Interviewer: The target is a tRNA-binding domain-containing protein: MEHVNPEPATIDAFMSFDIRVGKITKAEKNEKAIKPAYKLYIDFGSDIGEKQSSAQICQNYTEEQLVGKQILAVVNFPPRRVAGFKSEVLVLAAVCGDQGTVLIQPERDVNLGTRML

The starting binder is a nanobody: QVQLVESGGGSVQAGGSLRLSCAASGNTGILGDMGWFRQGPGKEREGVASIELKSGIPYYTDSVKGRFTISQDNAKNTIYLQMNSLKPEDTAMYFCAGEKPRLLPHQPNEDYDYWGRGTQVTVSS

Where do they meet?

Designer: The nanobody's CDR3 loop lies against target strands carrying Ser54, Arg80, Ala93 and Val95, and loop residues Gln56 and Leu90. Its CDR1, CDR2 and framework surround the target's Ile34 and Lys35. Numbering is sequential along each chain, not by an antibody scheme. Every structure and binding effect here is computed, with nothing measured in an assay.

Interviewer: The starting nanobody is our template. Its Ser50 touches target Ile34, His106 hydrogen-bonds to the target backbone at Gln56 and Val91, and Pro108 rests against target Ser54, Ala55, Gln56 and Val82. What about Ser50→Phe + His106→Tyr + Pro108→Asp?

Designer: Predicted affinity decreases sharply. No reliable binding arrangement emerges, and the blame cannot be assigned to one mutation.

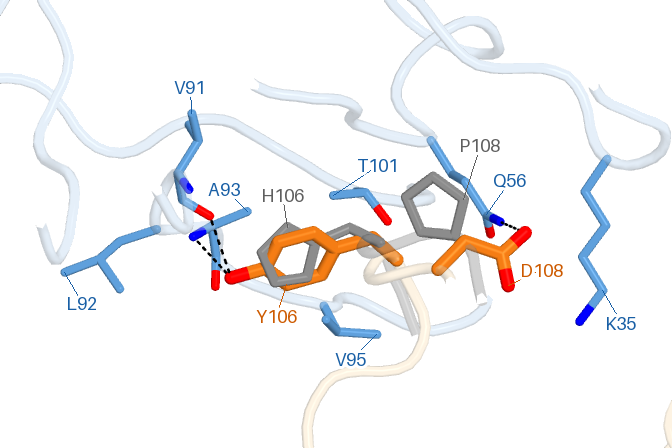
His106→Tyr and Pro108→Asp with target Lys35, Gln56 and Val91; old side chains are gray, new ones orange and target residues blue. The close-ups each come from a single predicted structure, whose polar contacts are dashed; the discussion ignores those that don't recur across predictions.

Interviewer: And His106→Tyr alone? Besides its hydrogen bonds, the histidine touches target Ala93 and Thr101.

Designer: Predicted affinity is about the same, so the template stays. Tyrosine keeps those contacts and reaches target Val95, suggesting that either ring fits.

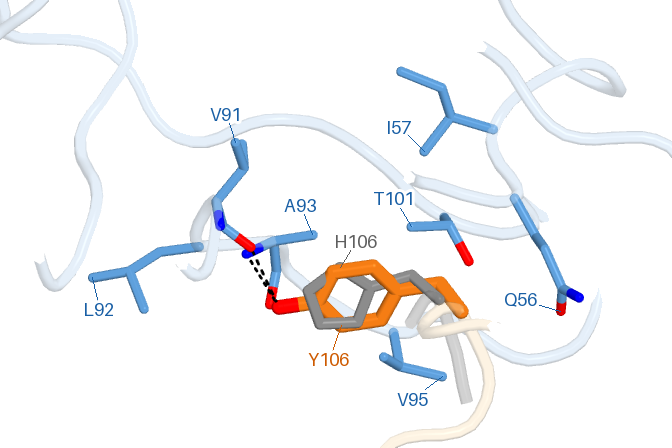
His106→Tyr with target Gln56, Val91, Ala93, Val95 and Thr101.

Interviewer: Asp111 in CDR3 only grazes target Arg81. What does Asp111→Tyr do?

Designer: It leaves predicted binding essentially unchanged, and histidine's neighbors in the template stay as they are. Tyrosine finds no lasting contact, so this position is probably peripheral.

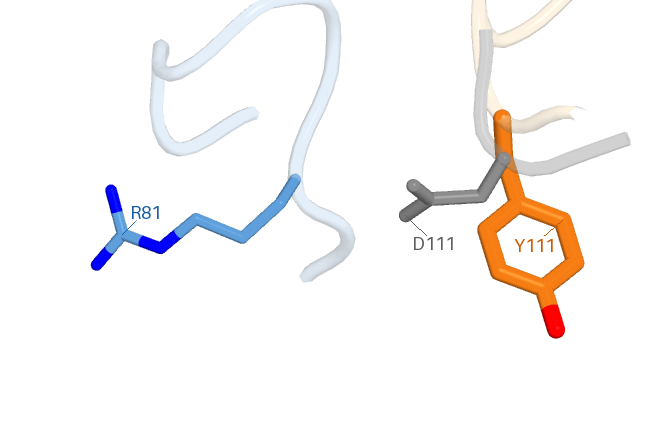
Asp111→Tyr with target Arg81.

Interviewer: How about Leu104→Met, where CDR3 leans on target Leu90?

Designer: The design is predicted to bind about as tightly, and the template keeps leucine. Methionine also meets Leu90, apparently an equivalent hydrophobic contact.

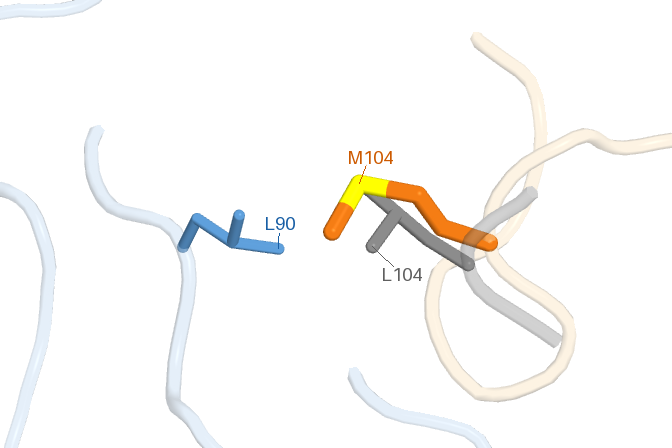
Leu104→Met with target Leu90.

Interviewer: Tyr59 in CDR2 lies against target Ile34 and Lys35. What follows from Tyr59→Leu?

Designer: The nanobody is predicted to bind more weakly. Its placement becomes uncertain, but leucine may lack the broad, flat face that covers this target loop.

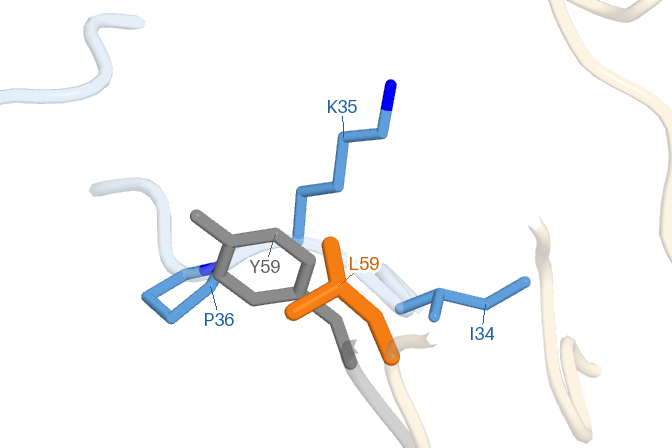
Tyr59→Leu with target Ile34, Lys35 and Pro36.

Interviewer: What about His106→Pro, at the residue bonded to the target backbone at Gln56 and Val91?

Designer: Predicted affinity decreases. Proline makes no stable contact, and the binder's Leu104 and Pro105 lose their partners, while Pro108 loses its hydrogen bond to target Arg80. Proline has no backbone NH to donate and restricts the chain, which may unseat the loop.

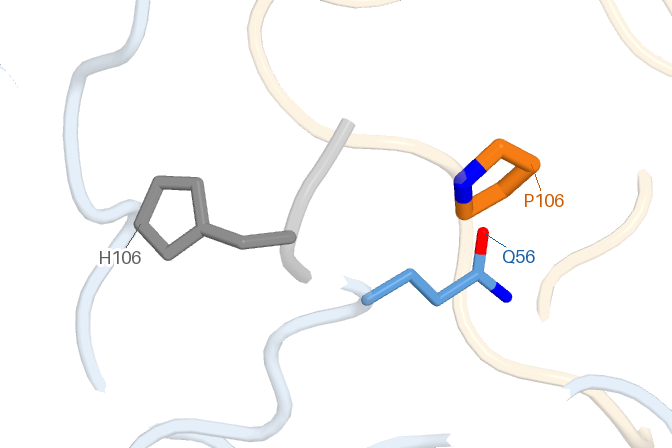
His106→Pro with target Gln56, the old binder overlaid on the new pose.

Interviewer: In CDR3, Leu104 and Gln107 touch target Leu90, and Asn109 hydrogen-bonds to target Arg80. How does Leu104→Ile + Gln107→Glu + Asn109→Ser fare?

Designer: This design is predicted to bind more tightly and becomes the template. Ile104 and Glu107 both meet Leu90, Glu107 forms a salt bridge with Arg80, and Ser109 just brushes the target. The charge pair is a plausible cause, though no design isolates it.

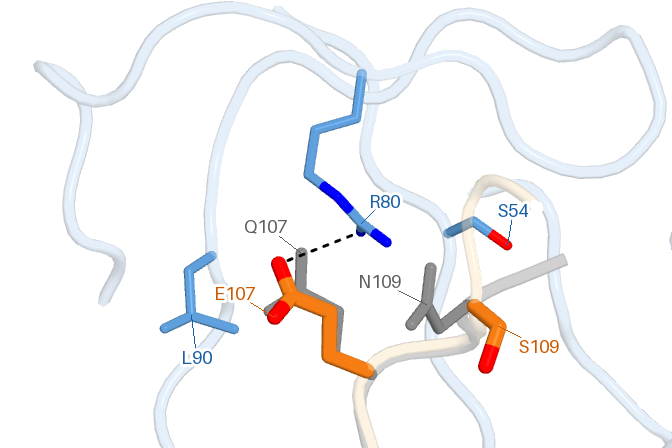
Gln107→Glu and Asn109→Ser with target Ser54, Arg80 and Leu90.

Interviewer: Asp33 in CDR1 pairs with target Lys35, Ser50 touches target Ile34, and Ile104 meets target Leu90. What about Asp33→Tyr + Ser50→Leu + Ile104→Phe?

Designer: A large decrease in affinity is predicted, with no dependable model of the complex. Losing a charge or adding bulk could each contribute.

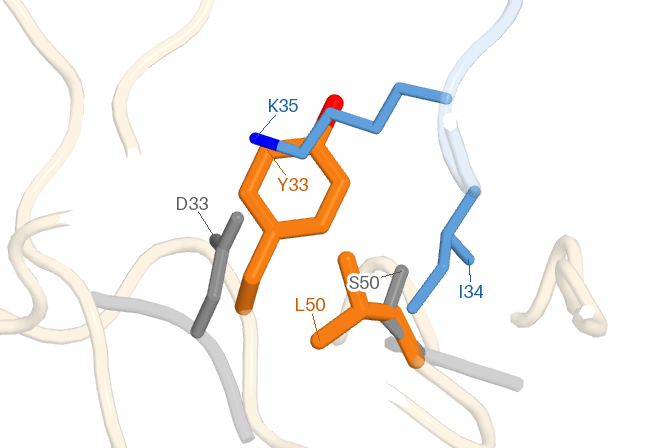
Ser50→Leu and Asp33→Tyr with target Ile34 and Lys35.

Interviewer: And Ser50→Asp, at that same CDR2 contact with target Ile34?

Designer: Predicted affinity increases, and the mutation joins the template. Aspartate still touches Ile34 and adds a salt bridge to target Lys35, alongside the binder's Asp33 and Glu52. A compact acid seems well suited to this positively charged spot.

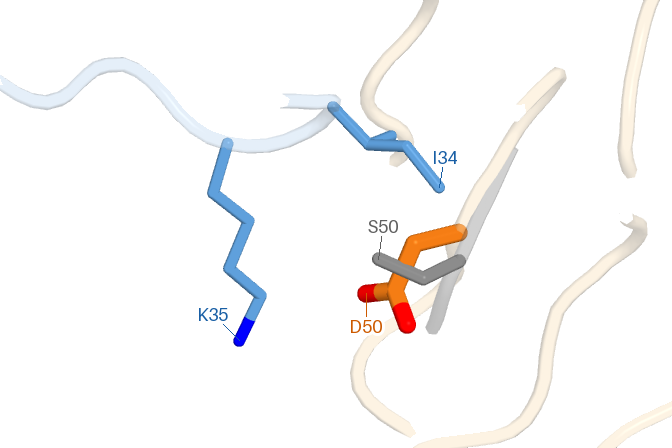
Ser50→Asp with target Ile34 and Lys35.

Interviewer: What of His106→Gly + Pro108→Ala + Ser109→Trp? His106 bonds to the target backbone, Pro108 sits against target Ser54 to Gln56 and Val82, and Ser109 skims target Arg80 and Val82.

Designer: It is predicted to bind much more weakly. The binder shifts, Gly106 hardly reaches the target, Ala108 loses Val82, and Trp109 leans on Arg80. Removing both rings probably leaves the loop poorly seated, though the mutations cannot be separated.

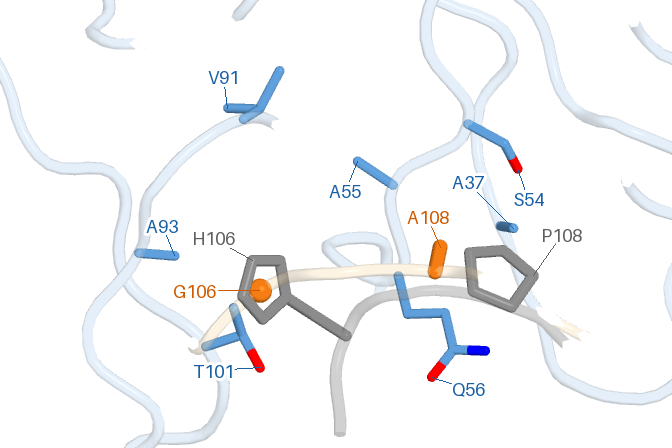
His106→Gly and Pro108→Ala with target Ser54, Ala55, Gln56, Val91 and Ala93.

Interviewer: Tyr59 now covers target Ile34, Lys35 and Pro36. Arg102 hydrogen-bonds to target Gln56 but sits near the like-charged Lys35, and Leu103 has no regular partner. What happens with Tyr59→His + Arg102→Phe + Leu103→Asn?

Designer: Predicted affinity decreases greatly, and no convincing complex appears. Any relief from charge repulsion seems outweighed, but the responsible mutation is unknown.

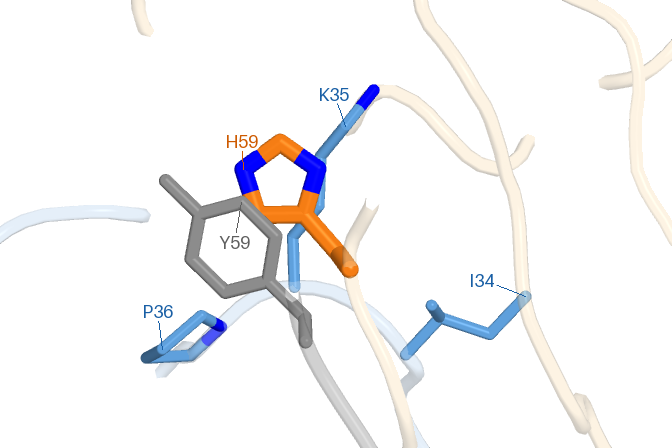
Tyr59→His with target Ile34, Lys35 and Pro36.

Interviewer: Pro108 nestles against target Ser54, Ala55, Gln56 and Val82, its backbone bonded to target Arg80. What does Pro108→Lys do?

Designer: The result is predicted to bind far more weakly. Lysine only grazes Gln56 and Val82, and the binder's Glu110 loses contact with Arg80. A compact, rigid ring probably fits better here than a long, positive chain near an arginine.

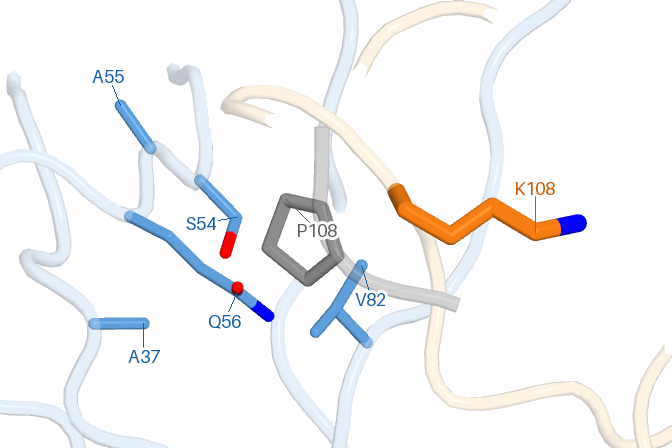
Pro108→Lys with target Ser54, Ala55, Gln56 and Val82.

Interviewer: What about His106→Tyr on the current template? Histidine still bonds to target Gln56 and Val91 and touches Ala93 and Thr101.

Designer: Here predicted affinity increases, making this the template. Tyrosine keeps the hydrogen bonds, adds one to the backbone of target Ala93, and lies against target Gln56, Leu90, Val91, Ala93, Val95 and Thr101. The same mutation was neutral earlier, so the intervening changes may help the larger ring settle.

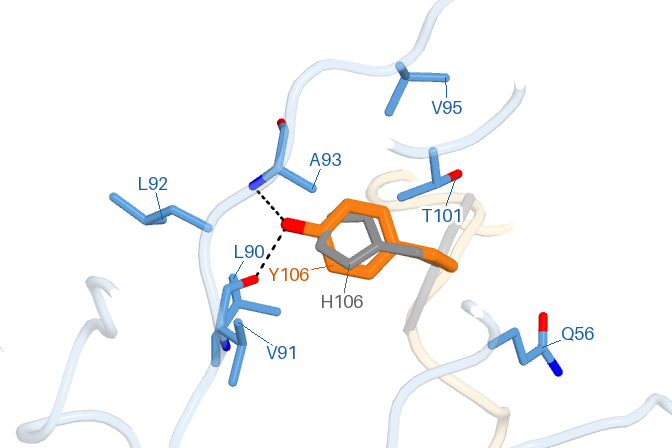
His106→Tyr with target Gln56, Leu90, Val91, Ala93, Val95 and Thr101.

Interviewer: Then Tyr106→Gln, replacing that ring and its contacts along the target?

Designer: Affinity is predicted to decrease steeply. Glutamine retains the hydrogen bonds to target Gln56 and Val91 but loses the packing and the bond to Ala93. Polar contacts alone appear insufficient on this largely hydrophobic patch.

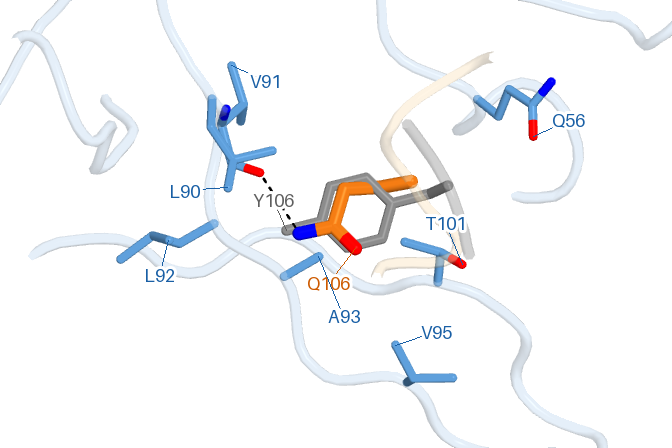
Tyr106→Gln with target Gln56, Leu90, Val91, Ala93, Val95 and Thr101.

Interviewer: Asp33 forms a salt bridge with target Lys35. How does Asp33→Gln compare?

Designer: That design is predicted to bind more weakly. Glutamine hydrogen-bonds to Lys35 but is neutral, suggesting that the charge matters even with other acids nearby.

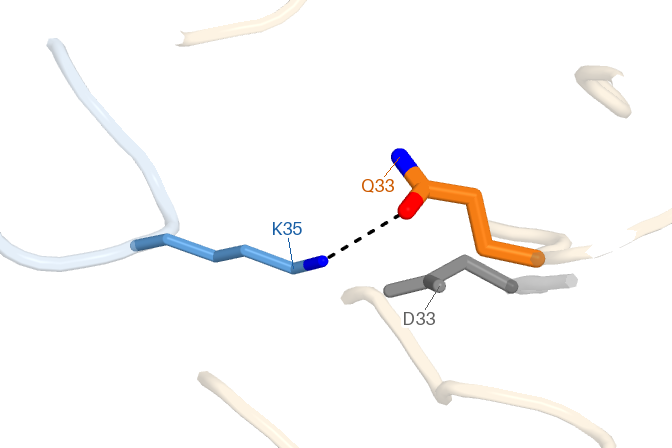
Asp33→Gln with target Lys35.

Interviewer: Pro105 in CDR3 touches target Val95. What about Pro105→Gly?

Designer: Predicted affinity decreases substantially. The binder moves, and glycine's backbone bonds to target Ser54 and Ser87. Asp50 loses its salt bridge, and Tyr106 its backbone bond to target Gln56. Proline's stiffness may be what holds the loop in register.

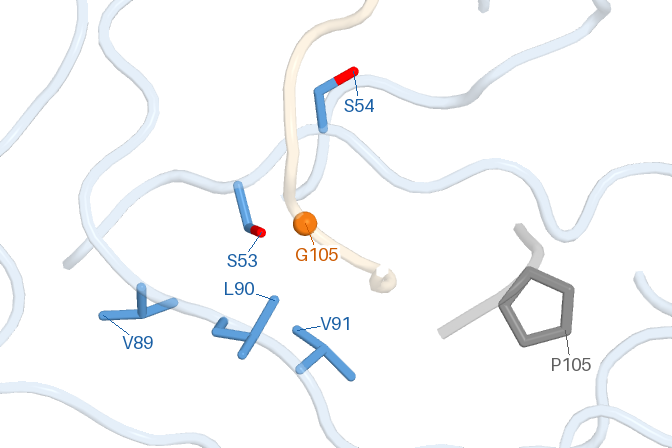
Pro105→Gly with target Ser54, Leu90 and Val91, the old binder overlaid on the new pose.

Interviewer: And Pro105→Phe, at the same contact with target Val95?

Designer: It too is predicted to bind much more weakly. Phenylalanine still touches Val95, so the contacts don't explain the loss. Both replacements remove proline's backbone constraint, a possible common cause.

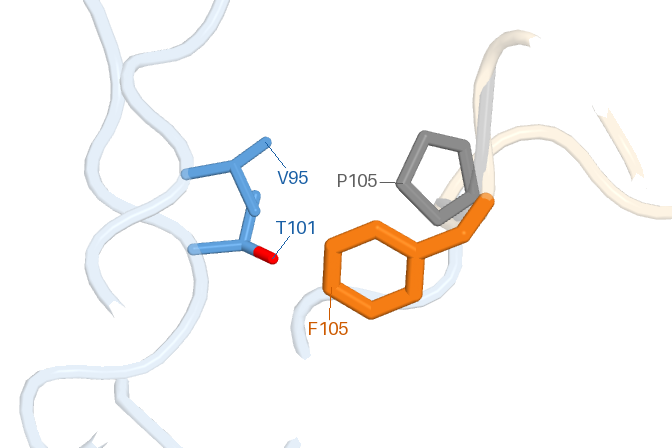
Pro105→Phe with target Val95 and Thr101.

Interviewer: What does Tyr106→Leu do, where tyrosine both covers the target's Val91 and Ala93 and bonds to their backbone?

Designer: Predicted affinity decreases by a wide margin. Leucine touches target Ala55, Ile57, Val91, Ala93 and Thr101, but tyrosine's hydrogen bonds disappear. Neighboring contacts rearrange, with the binder's Glu107 losing its packing against target Arg80 and Leu90. The position apparently needs hydrogen bonding and packing together.

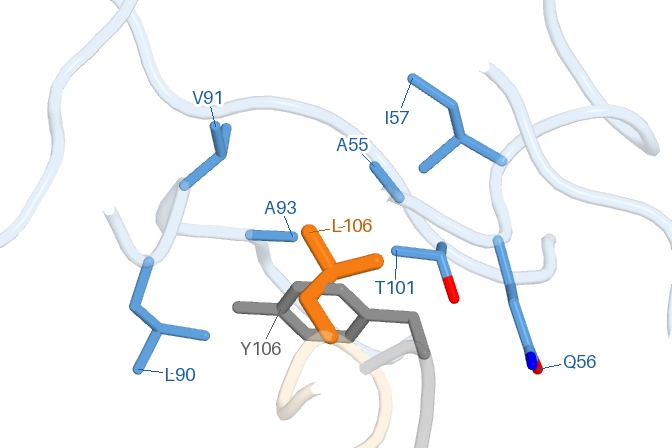
Tyr106→Leu with target Ala55, Ile57, Val91, Ala93 and Thr101.

Interviewer: Which design is best overall?

Designer: The one carrying Ser50→Asp + Leu104→Ile + His106→Tyr + Gln107→Glu + Asn109→Ser. It is predicted to bind far more tightly than the starting nanobody, with a confidently modelled interface.

Its sequence is: QVQLVESGGGSVQAGGSLRLSCAASGNTGILGDMGWFRQGPGKEREGVADIELKSGIPYYTDSVKGRFTISQDNAKNTIYLQMNSLKPEDTAMYFCAGEKPRLIPYEPSEDYDYWGRGTQVTVSS

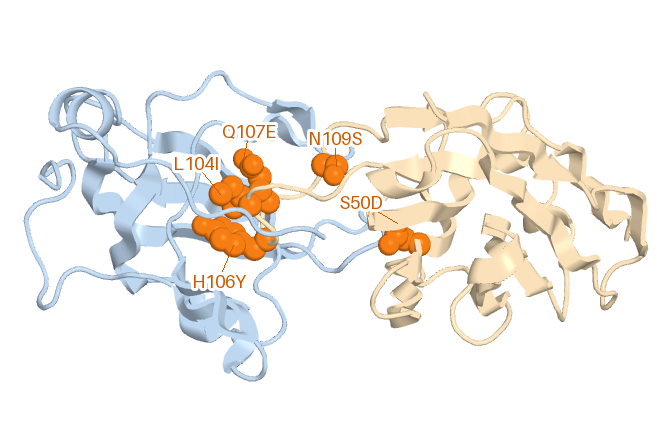
The final complex, with the target pale blue, the binder pale orange and side chains that differ from the start as orange spheres.

Interviewer: What does this target want from a binder?

Designer: The predictions favor acids around the target's Lys35, supplied by the binder's Asp33, Asp50 and Glu52, with Tyr59 covering the same loop and Phe37 and Thr61 against target Ile34. In CDR3, they favor tyrosine at 106, which combines a broad ring with hydrogen bonds to the target backbone, and prolines at 105 and 108, which probably shape the loop. Glu107 complements target Arg80, though its benefit is seen only in combination. Position 104 accepts a medium-sized hydrophobic side chain against target Leu90, and 111 seems to matter little.

The predictions argue against neutralizing Asp33, replacing either proline, or giving up the aromatic rings at 59 and 106. Bulky hydrophobic residues at 50 also look risky, although they appear only alongside other mutations.